# Designing a minibinder against a DUF5839 family protein

The target was a DUF5839 family protein from Enterocloster clostridioformis, possibly a single domain of it.

Target sequence: MERARRFYEKYGVYKREIVIDEHGVLMDGYTTYLLMYEQGKDMVPVRRIRRQGIIAVFNEGGKPYQWEIPLKLIDKIALGDRVVVETFYGPQRVTVKEIIPLTKRTGRKVRRIEEKPN

The site spanned a helix running from Tyr30 to Glu38, a strand around Val44, neighboring loops and the target's N-terminal helix. The binder, an 86-residue miniprotein, met it with strands, loops and a helix ending in an acidic tail.

Starting binder: MAFVVESVEFDDELGFVITLRSANGDRVVRVVLRLDTSGVKRVGDTEYVPANLGISSDIKDAADRRSLFDALIEALDDDDDDDDDD

All structures and binding effects here were predicted by evaluating modelled interfaces, and none was measured. Each trial mutated the best design so far and was compared with it.

## Trial 1: D77E + D80E

On the binder's helix, Asp77 hydrogen-bonded to the backbone of target Arg3 and Ala4, while Asp80 rested against target Arg16. Predicted affinity rose, and both mutations were kept. Glu77 retained the Ala4 bond, and Glu80 gained hydrogen bonds to the target backbone from Gly29 to Thr31. Exposed amides at the start of a helix welcome a carboxylate, so the extra reach plausibly helped.

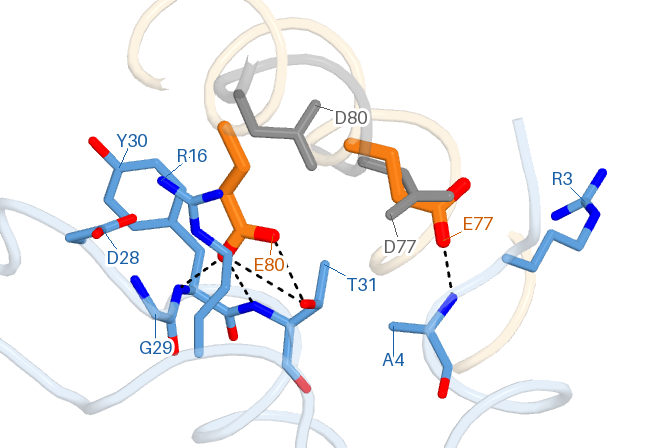
D77E and D80E near target Arg3, Ala4, Arg16 and Gly29 to Thr31, with old side chains gray, new ones orange and target residues blue. Dashes in these pictures mark polar contacts in a single prediction; the text goes by what most predictions agree on, which may be fewer bonds.

## Trial 2: R34S + V49M + P50Q + L72I

Binder Arg34 bonded to the target's His23 backbone, strand residues Val49 and Pro50 touched target Val46 and Met43, and Leu72 met target Leu34. The combination lowered predicted affinity and was dropped. Met49 additionally reached target Ile20, but Ser34 left the His23 loop and binder Leu33 lost a backbone bond to target Leu26. No single cause stood out.

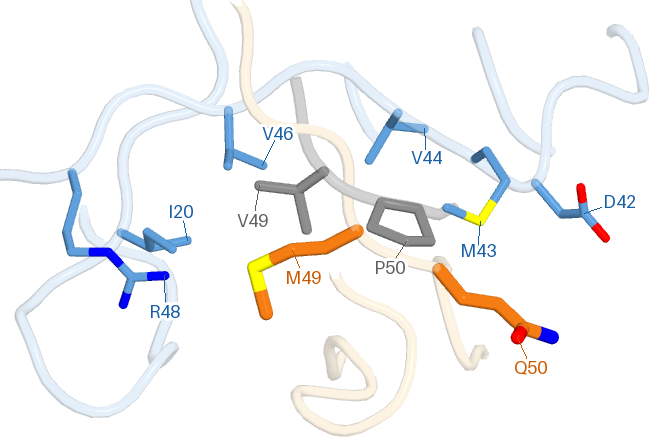
V49M and P50Q beside target Ile20, Met43, Val44 and Val46.

## Trial 3: A51I + D70S + D86N

Ala51, in a binder loop, touched target Tyr33. Binder Asp70 formed a salt bridge with target Arg5, and terminal Asp86 only grazed the target. These mutations raised predicted affinity and were carried forward. Ile51 spread across target Tyr33, Met36, Tyr37 and Val44, while Ser70 hydrogen-bonded to target Glu2. Filling that hydrophobic patch was a likely benefit, as was removing an acid near Glu2.

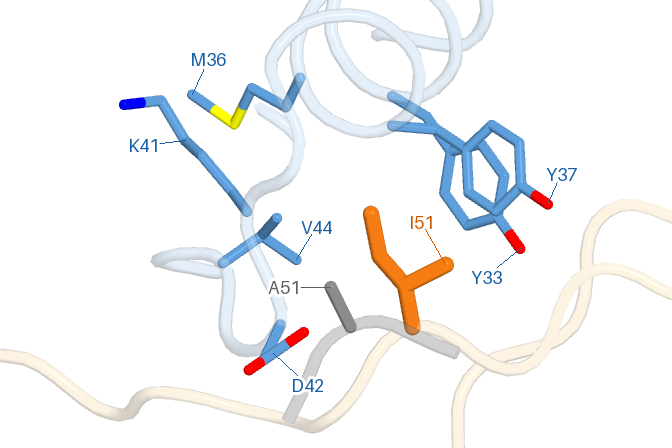
A51I among target Tyr33, Met36, Tyr37 and Val44.

## Trial 4: L33R + Y48L + E80D

Binder Leu33 nestled among target Leu26, Tyr30, Tyr33 and Leu34. Binder Tyr48 covered target Met43 to Pro45, and Glu80 paired with target Arg16. Predicted affinity fell, so the changes were discarded. Arg33 brought charge into a hydrophobic patch, Leu48 lost target Val44, and Asp80 kept its bonds to the helix start but lost the salt bridge. Any of these could have contributed.

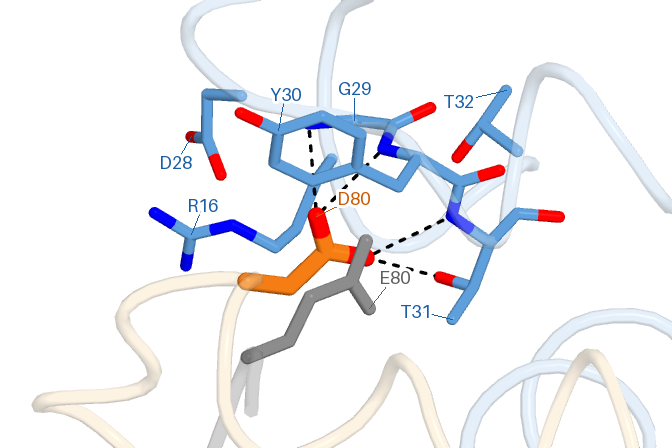
E80D near target Arg16, Asp28 and Gly29 to Thr31.

## Trial 5: F16Y + V40L + L53E

Binder Phe16 and Leu53 lay against target Tyr30 and Tyr37, respectively, and binder Val40 brushed target Arg48. Predicted affinity held steady, and nothing was adopted. Tyr16 stayed on Tyr30, Leu40 settled against Arg48, and Glu53 bonded to Tyr37 through its own backbone. Small gains and losses may have cancelled.

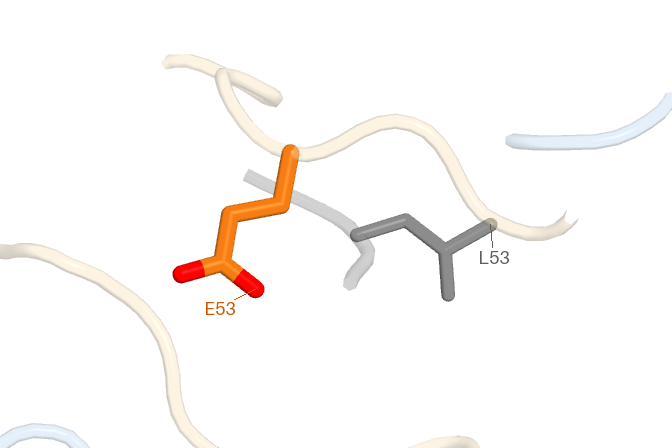
L53E, with no target residue close enough to be drawn.

## Trial 6: F16V + L35F + P50R + D79V

Binder Phe16 touched target Tyr30, loop residue Leu35 met target Leu26 and Tyr33, and Pro50 lay on target Met43. Binder Asp79 had no lasting partner. Predicted affinity went up, making this the best design so far. Phe35 extended to target Ile18, Ile20, Val44 and Val46, Arg50 formed a salt bridge with target Asp42, and Val79 joined Val16 against Tyr30. A better-filled hydrophobic pocket around Phe35 was an attractive explanation, though that mutation was never tested alone.

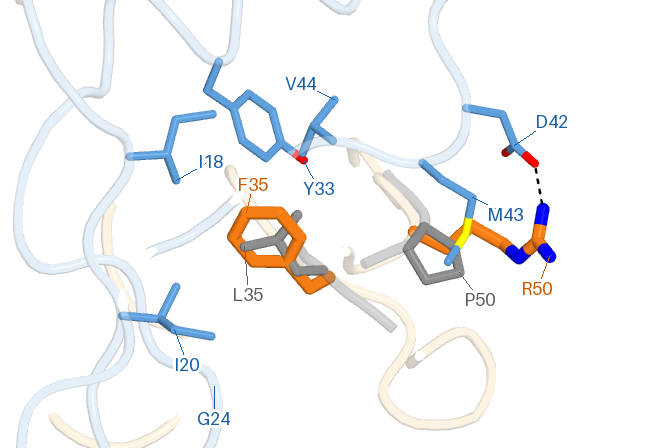
L35F and P50R with target Ile18, Ile20, Tyr33, Asp42, Met43 and Val44.

## Trial 7: R34S + I51F + L72F + E77H

Binder Arg34 made a backbone bond to target Tyr33, Ile51 occupied the neighboring patch, and Leu72 touched target Leu34. Binder Glu77 by now bound both the side chain and backbone of target Arg3. Predicted affinity dropped sharply, and the set was rejected. Ser34 and Phe72 disengaged, Phe51 lost target Met36 and the backbone bond to Asp42, and His77 abandoned Arg3. Poorly fitting rings and the missing acid probably compounded each other.

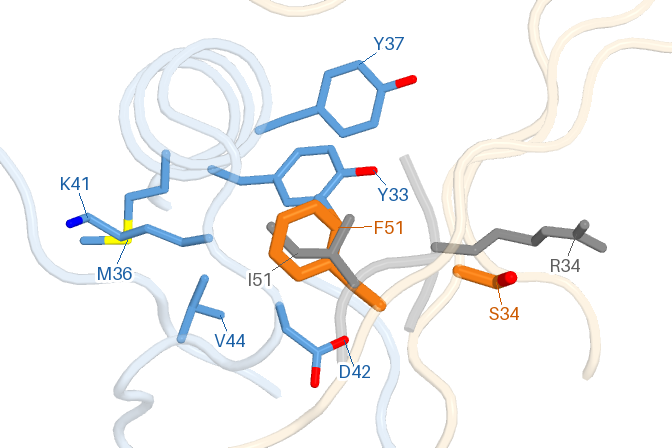
I51F and R34S, shown with target Tyr33, Met36, Tyr37, Asp42 and Val44.

## Trial 8: D12Y + L33F + E47K

Binder Asp12 and Glu47 formed salt bridges with target Lys104 and Arg48, while Leu33 sat between target Leu26 and the helix. The result was a fall in predicted affinity, and the mutations were dropped. Phe33 kept leucine's partners, but both bridges vanished and Lys47 faced the equally positive Arg48. Poorer charge matching was a likely cause.

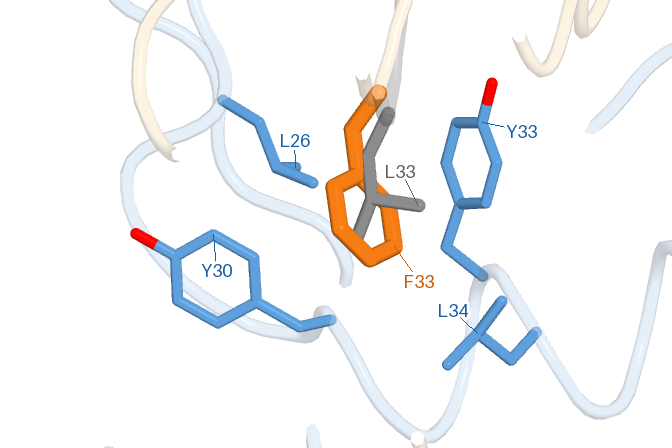
L33F among target Leu26, Tyr30, Tyr33 and Leu34.

## Trial 9: L33F + Y48W + R50W + F69Y

Binder Leu33 touched the target helix, as did Phe69 at Leu34, Tyr37 and Glu38. Binder Tyr48 and Arg50 lay along the target strand, the arginine paired with Asp42. Predicted affinity fell steeply, and none was kept. Trp50 gave up the salt bridge, Phe33 lost target Leu34, and binder Asp12 left target Lys104. Most other contacts survived and new hydrogen bonds appeared, so contacts alone did not explain so large a fall.

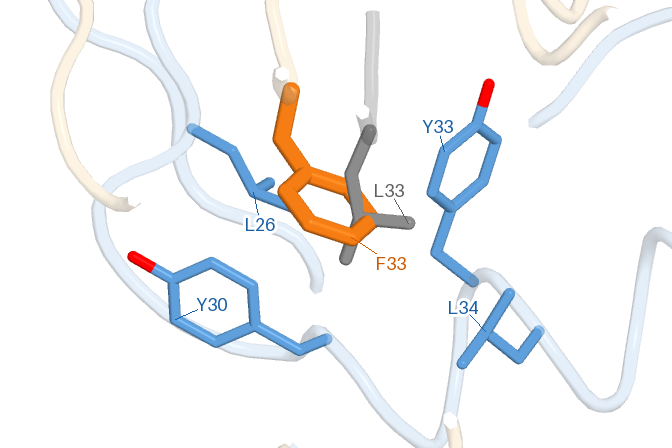
L33F beside target Leu26, Tyr30, Tyr33 and Leu34.

## Trial 10: L33V + E74P

Binder Leu33 reached from its strand to target Tyr30 and Leu34, and helix residue Glu74 touched target Glu2. There was little change in predicted affinity, so the best design so far stood. Val33 retained only target Leu26 and Tyr33, while Pro74 met target Met1 and Glu2. Position 33 apparently tolerated a smaller aliphatic side chain.

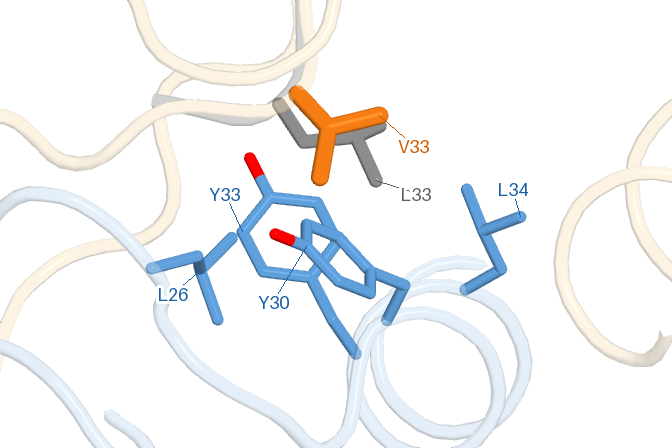
L33V with target Leu26, Tyr30, Tyr33 and Leu34.

## Trial 11: S57A + F69L + L72A

Binder Ser57 made no consistent contact, whereas Phe69 and Leu72 both leaned on target Leu34. Predicted affinity stayed about level, and the mutations were not retained. Both smaller helix residues largely withdrew from Leu34, which binder Leu53 now touched. That packing seemed dispensable or easily replaced.

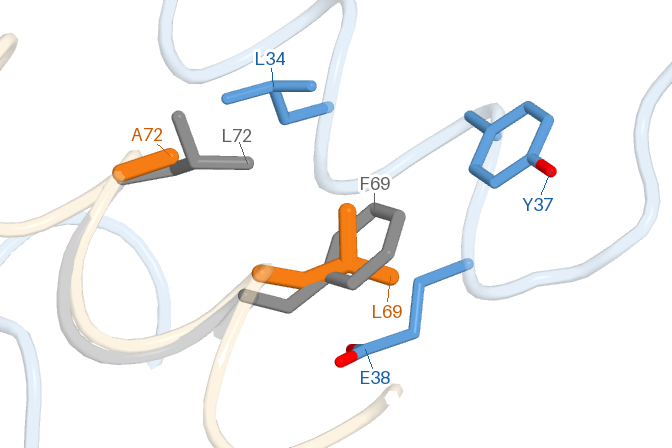
F69L and L72A opposite target Leu34, Tyr37 and Glu38.

## Trial 12: I51M + S70F + L76F + D81S

Binder Ile51 filled the patch by target Met36, and Leu76 touched target Tyr30. Binder Ser70 hydrogen-bonded to target Glu2, and Asp81 paired with target Arg3. Together the mutations reduced predicted affinity and were discarded. Met51 and Phe76 each widened their contacts, but the Glu2 bond disappeared, as did the bridges from binder Asp78 and Asp81 to Arg3. The polar losses may have outweighed the added packing.

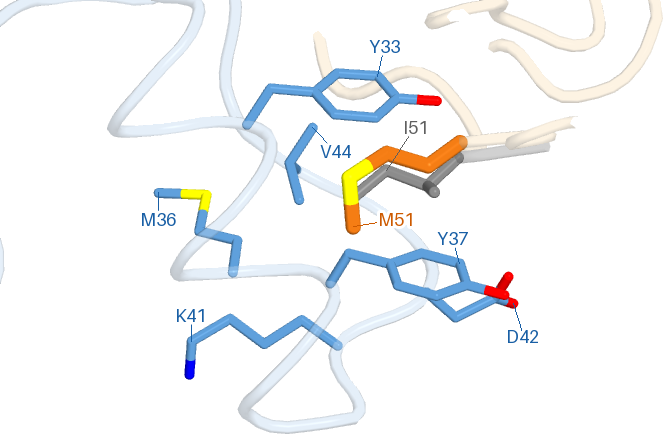
I51M among target Tyr33, Met36, Tyr37, Lys41 and Val44.

## Trial 13: L76W + E77F

Binder Leu76 rested on target Tyr30, and Glu77 bonded to target Arg3 and Ala4. Predicted affinity declined, and the pair was dropped. Trp76 found no new partner, Phe77 merely skimmed target Thr31, and binder Asp81 lost its bridge to Arg3. A phenyl ring cannot replace a carboxylate's bonds, which probably mattered here.

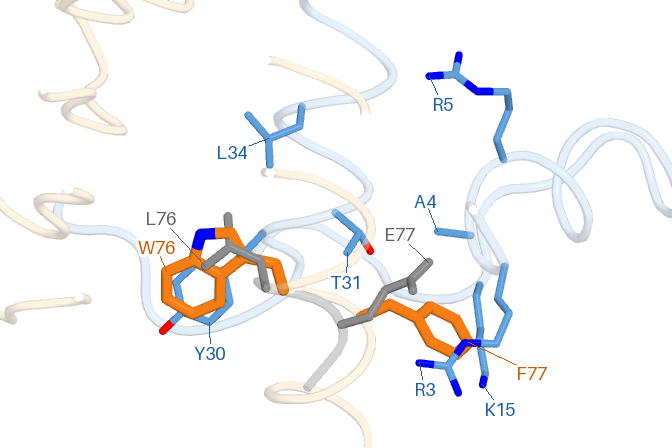
E77F and L76W near target Arg3, Ala4, Tyr30 and Thr31.

## Trial 14: L33Y + I73F

Binder Leu33 lay against the target helix, while Ile73 fitted among target Glu2, Thr31, Leu34 and Leu35. Predicted affinity was lower, so neither mutation survived. Phe73 also reached target Arg5 and Glu38, but Tyr33 on the binder lost target Tyr30 and Leu34. Valine had shed those same contacts without evident cost, so excess bulk at either position seemed the likelier problem.

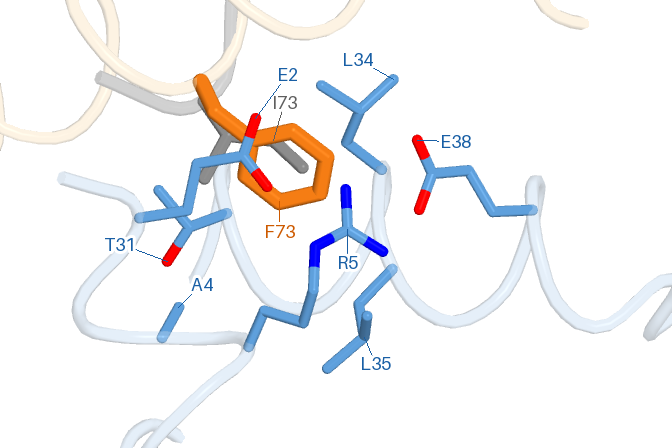
I73F among target Glu2, Arg5, Thr31, Leu34, Leu35 and Glu38.

## Trial 15: R34F + F69S

Binder Arg34 bonded to target Tyr33 through its backbone, and Phe69 covered target Leu34, Tyr37 and Glu38. Predicted affinity hardly moved, and the best design so far remained. Phe34 preserved the backbone bond, while Ser69 traded packing for a hydrogen bond to Glu38. Neither original side chain appeared essential.

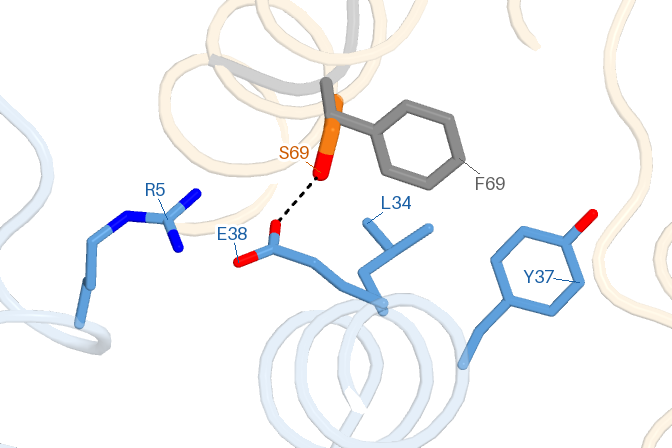
F69S facing target Leu34, Tyr37 and Glu38.

## Trial 16: R50Y + I73L + E77L

Binder Arg50 and Glu77 formed salt bridges with target Asp42 and Arg3, and Ile73 lay between target Glu2 and Leu35. These changes brought predicted affinity down and were rejected. Both bridges broke, Leu73 lost Glu2, and Leu77 touched only target Thr31. Binder Glu74 picked up Arg3, but apparently could not compensate. As with histidine and phenylalanine, losing the acid at 77 accompanied a decline.

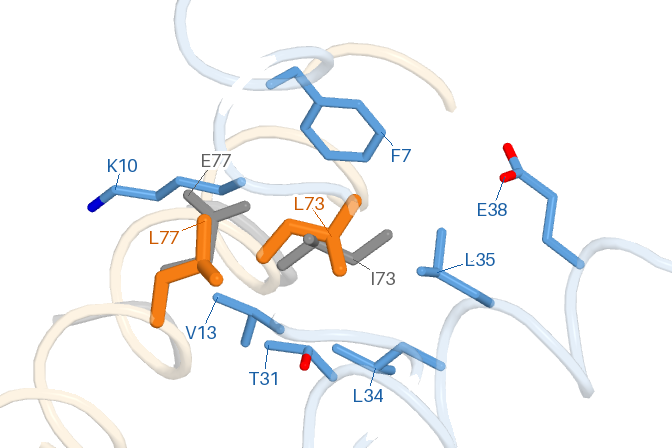
I73L and E77L near target Thr31, Leu34, Leu35 and Glu38.

## Trial 17: V16T + F69M

Binder Val16 touched target Tyr30, and Phe69 lay across target Leu34, Tyr37 and Glu38. Predicted affinity was essentially unchanged, and neither mutation was adopted. Thr16 kept Tyr30, and Met69 kept Leu34 and Tyr37, suggesting that both replacements filled enough of the same space.

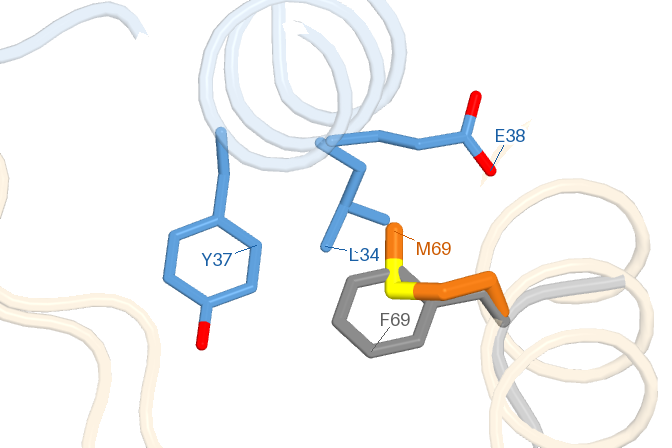
F69M beside target Leu34, Tyr37 and Glu38.

## Trial 18: G39E + V49L + R50K

Binder Gly39 grazed target Met43, Val49 paired backbones with target Val44, and Arg50 bridged to target Asp42. No clear shift in predicted affinity followed, and the mutations were left out. Glu39 stayed peripheral and Leu49 preserved the strand pairing. Lys50 touched Asp42 without a salt bridge, so that particular bond seemed optional.

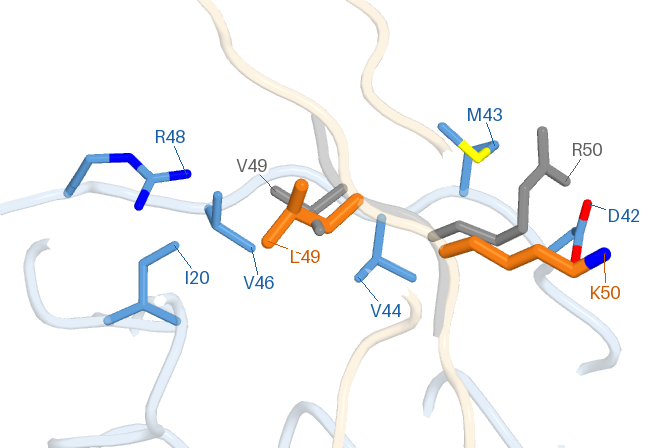
V49L and R50K along target Asp42, Met43, Val44 and Val46.

## The final design and what the target wants

The overall best came from trial 6 and carried F16V + L35F + P50R + A51I + D70S + D77E + D79V + D80E + D86N. Its interface was confidently modelled, with predicted affinity far above the starting design's.

Final binder: MAFVVESVEFDDELGVVITLRSANGDRVVRVVLRFDTSGVKRVGDTEYVRINLGISSDIKDAADRRSLFSALIEALEDVEDDDDDN

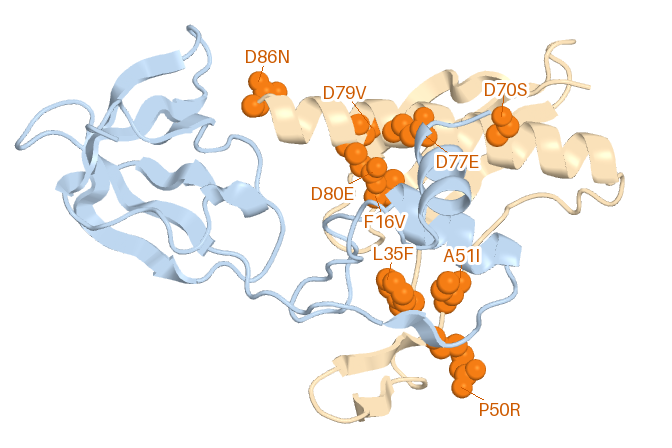
The final complex, with the target pale blue, the binder pale orange and side chains that differ from the start as orange spheres.

Because mutations always came in groups, preferences at single positions remained inferences. The predictions favored a hydrophobic center, with binder Phe35 in the pocket by target Ile18, Ile20 and Leu26, and Ile51 between target Tyr33, Met36, Tyr37 and Val44. Beside it, binder residues 47 to 51 paired backbones with the target strand, with arginine or lysine at 50 facing target Asp42.

On the binder's helix, they favored Glu77 against target Arg3 and Ala4, and Glu80 against target Arg16 and the backbone of Tyr30 and Thr31. Modest aliphatic side chains suited binder positions 33, 73 and 76, while 16 and 69 accepted several smaller residues.

The predictions argued against removing the acid at binder position 77, shortening Glu80, placing a positive charge opposite target Arg48, or putting aromatic rings at binder positions 33, 50, 51, 72, 73 and 76.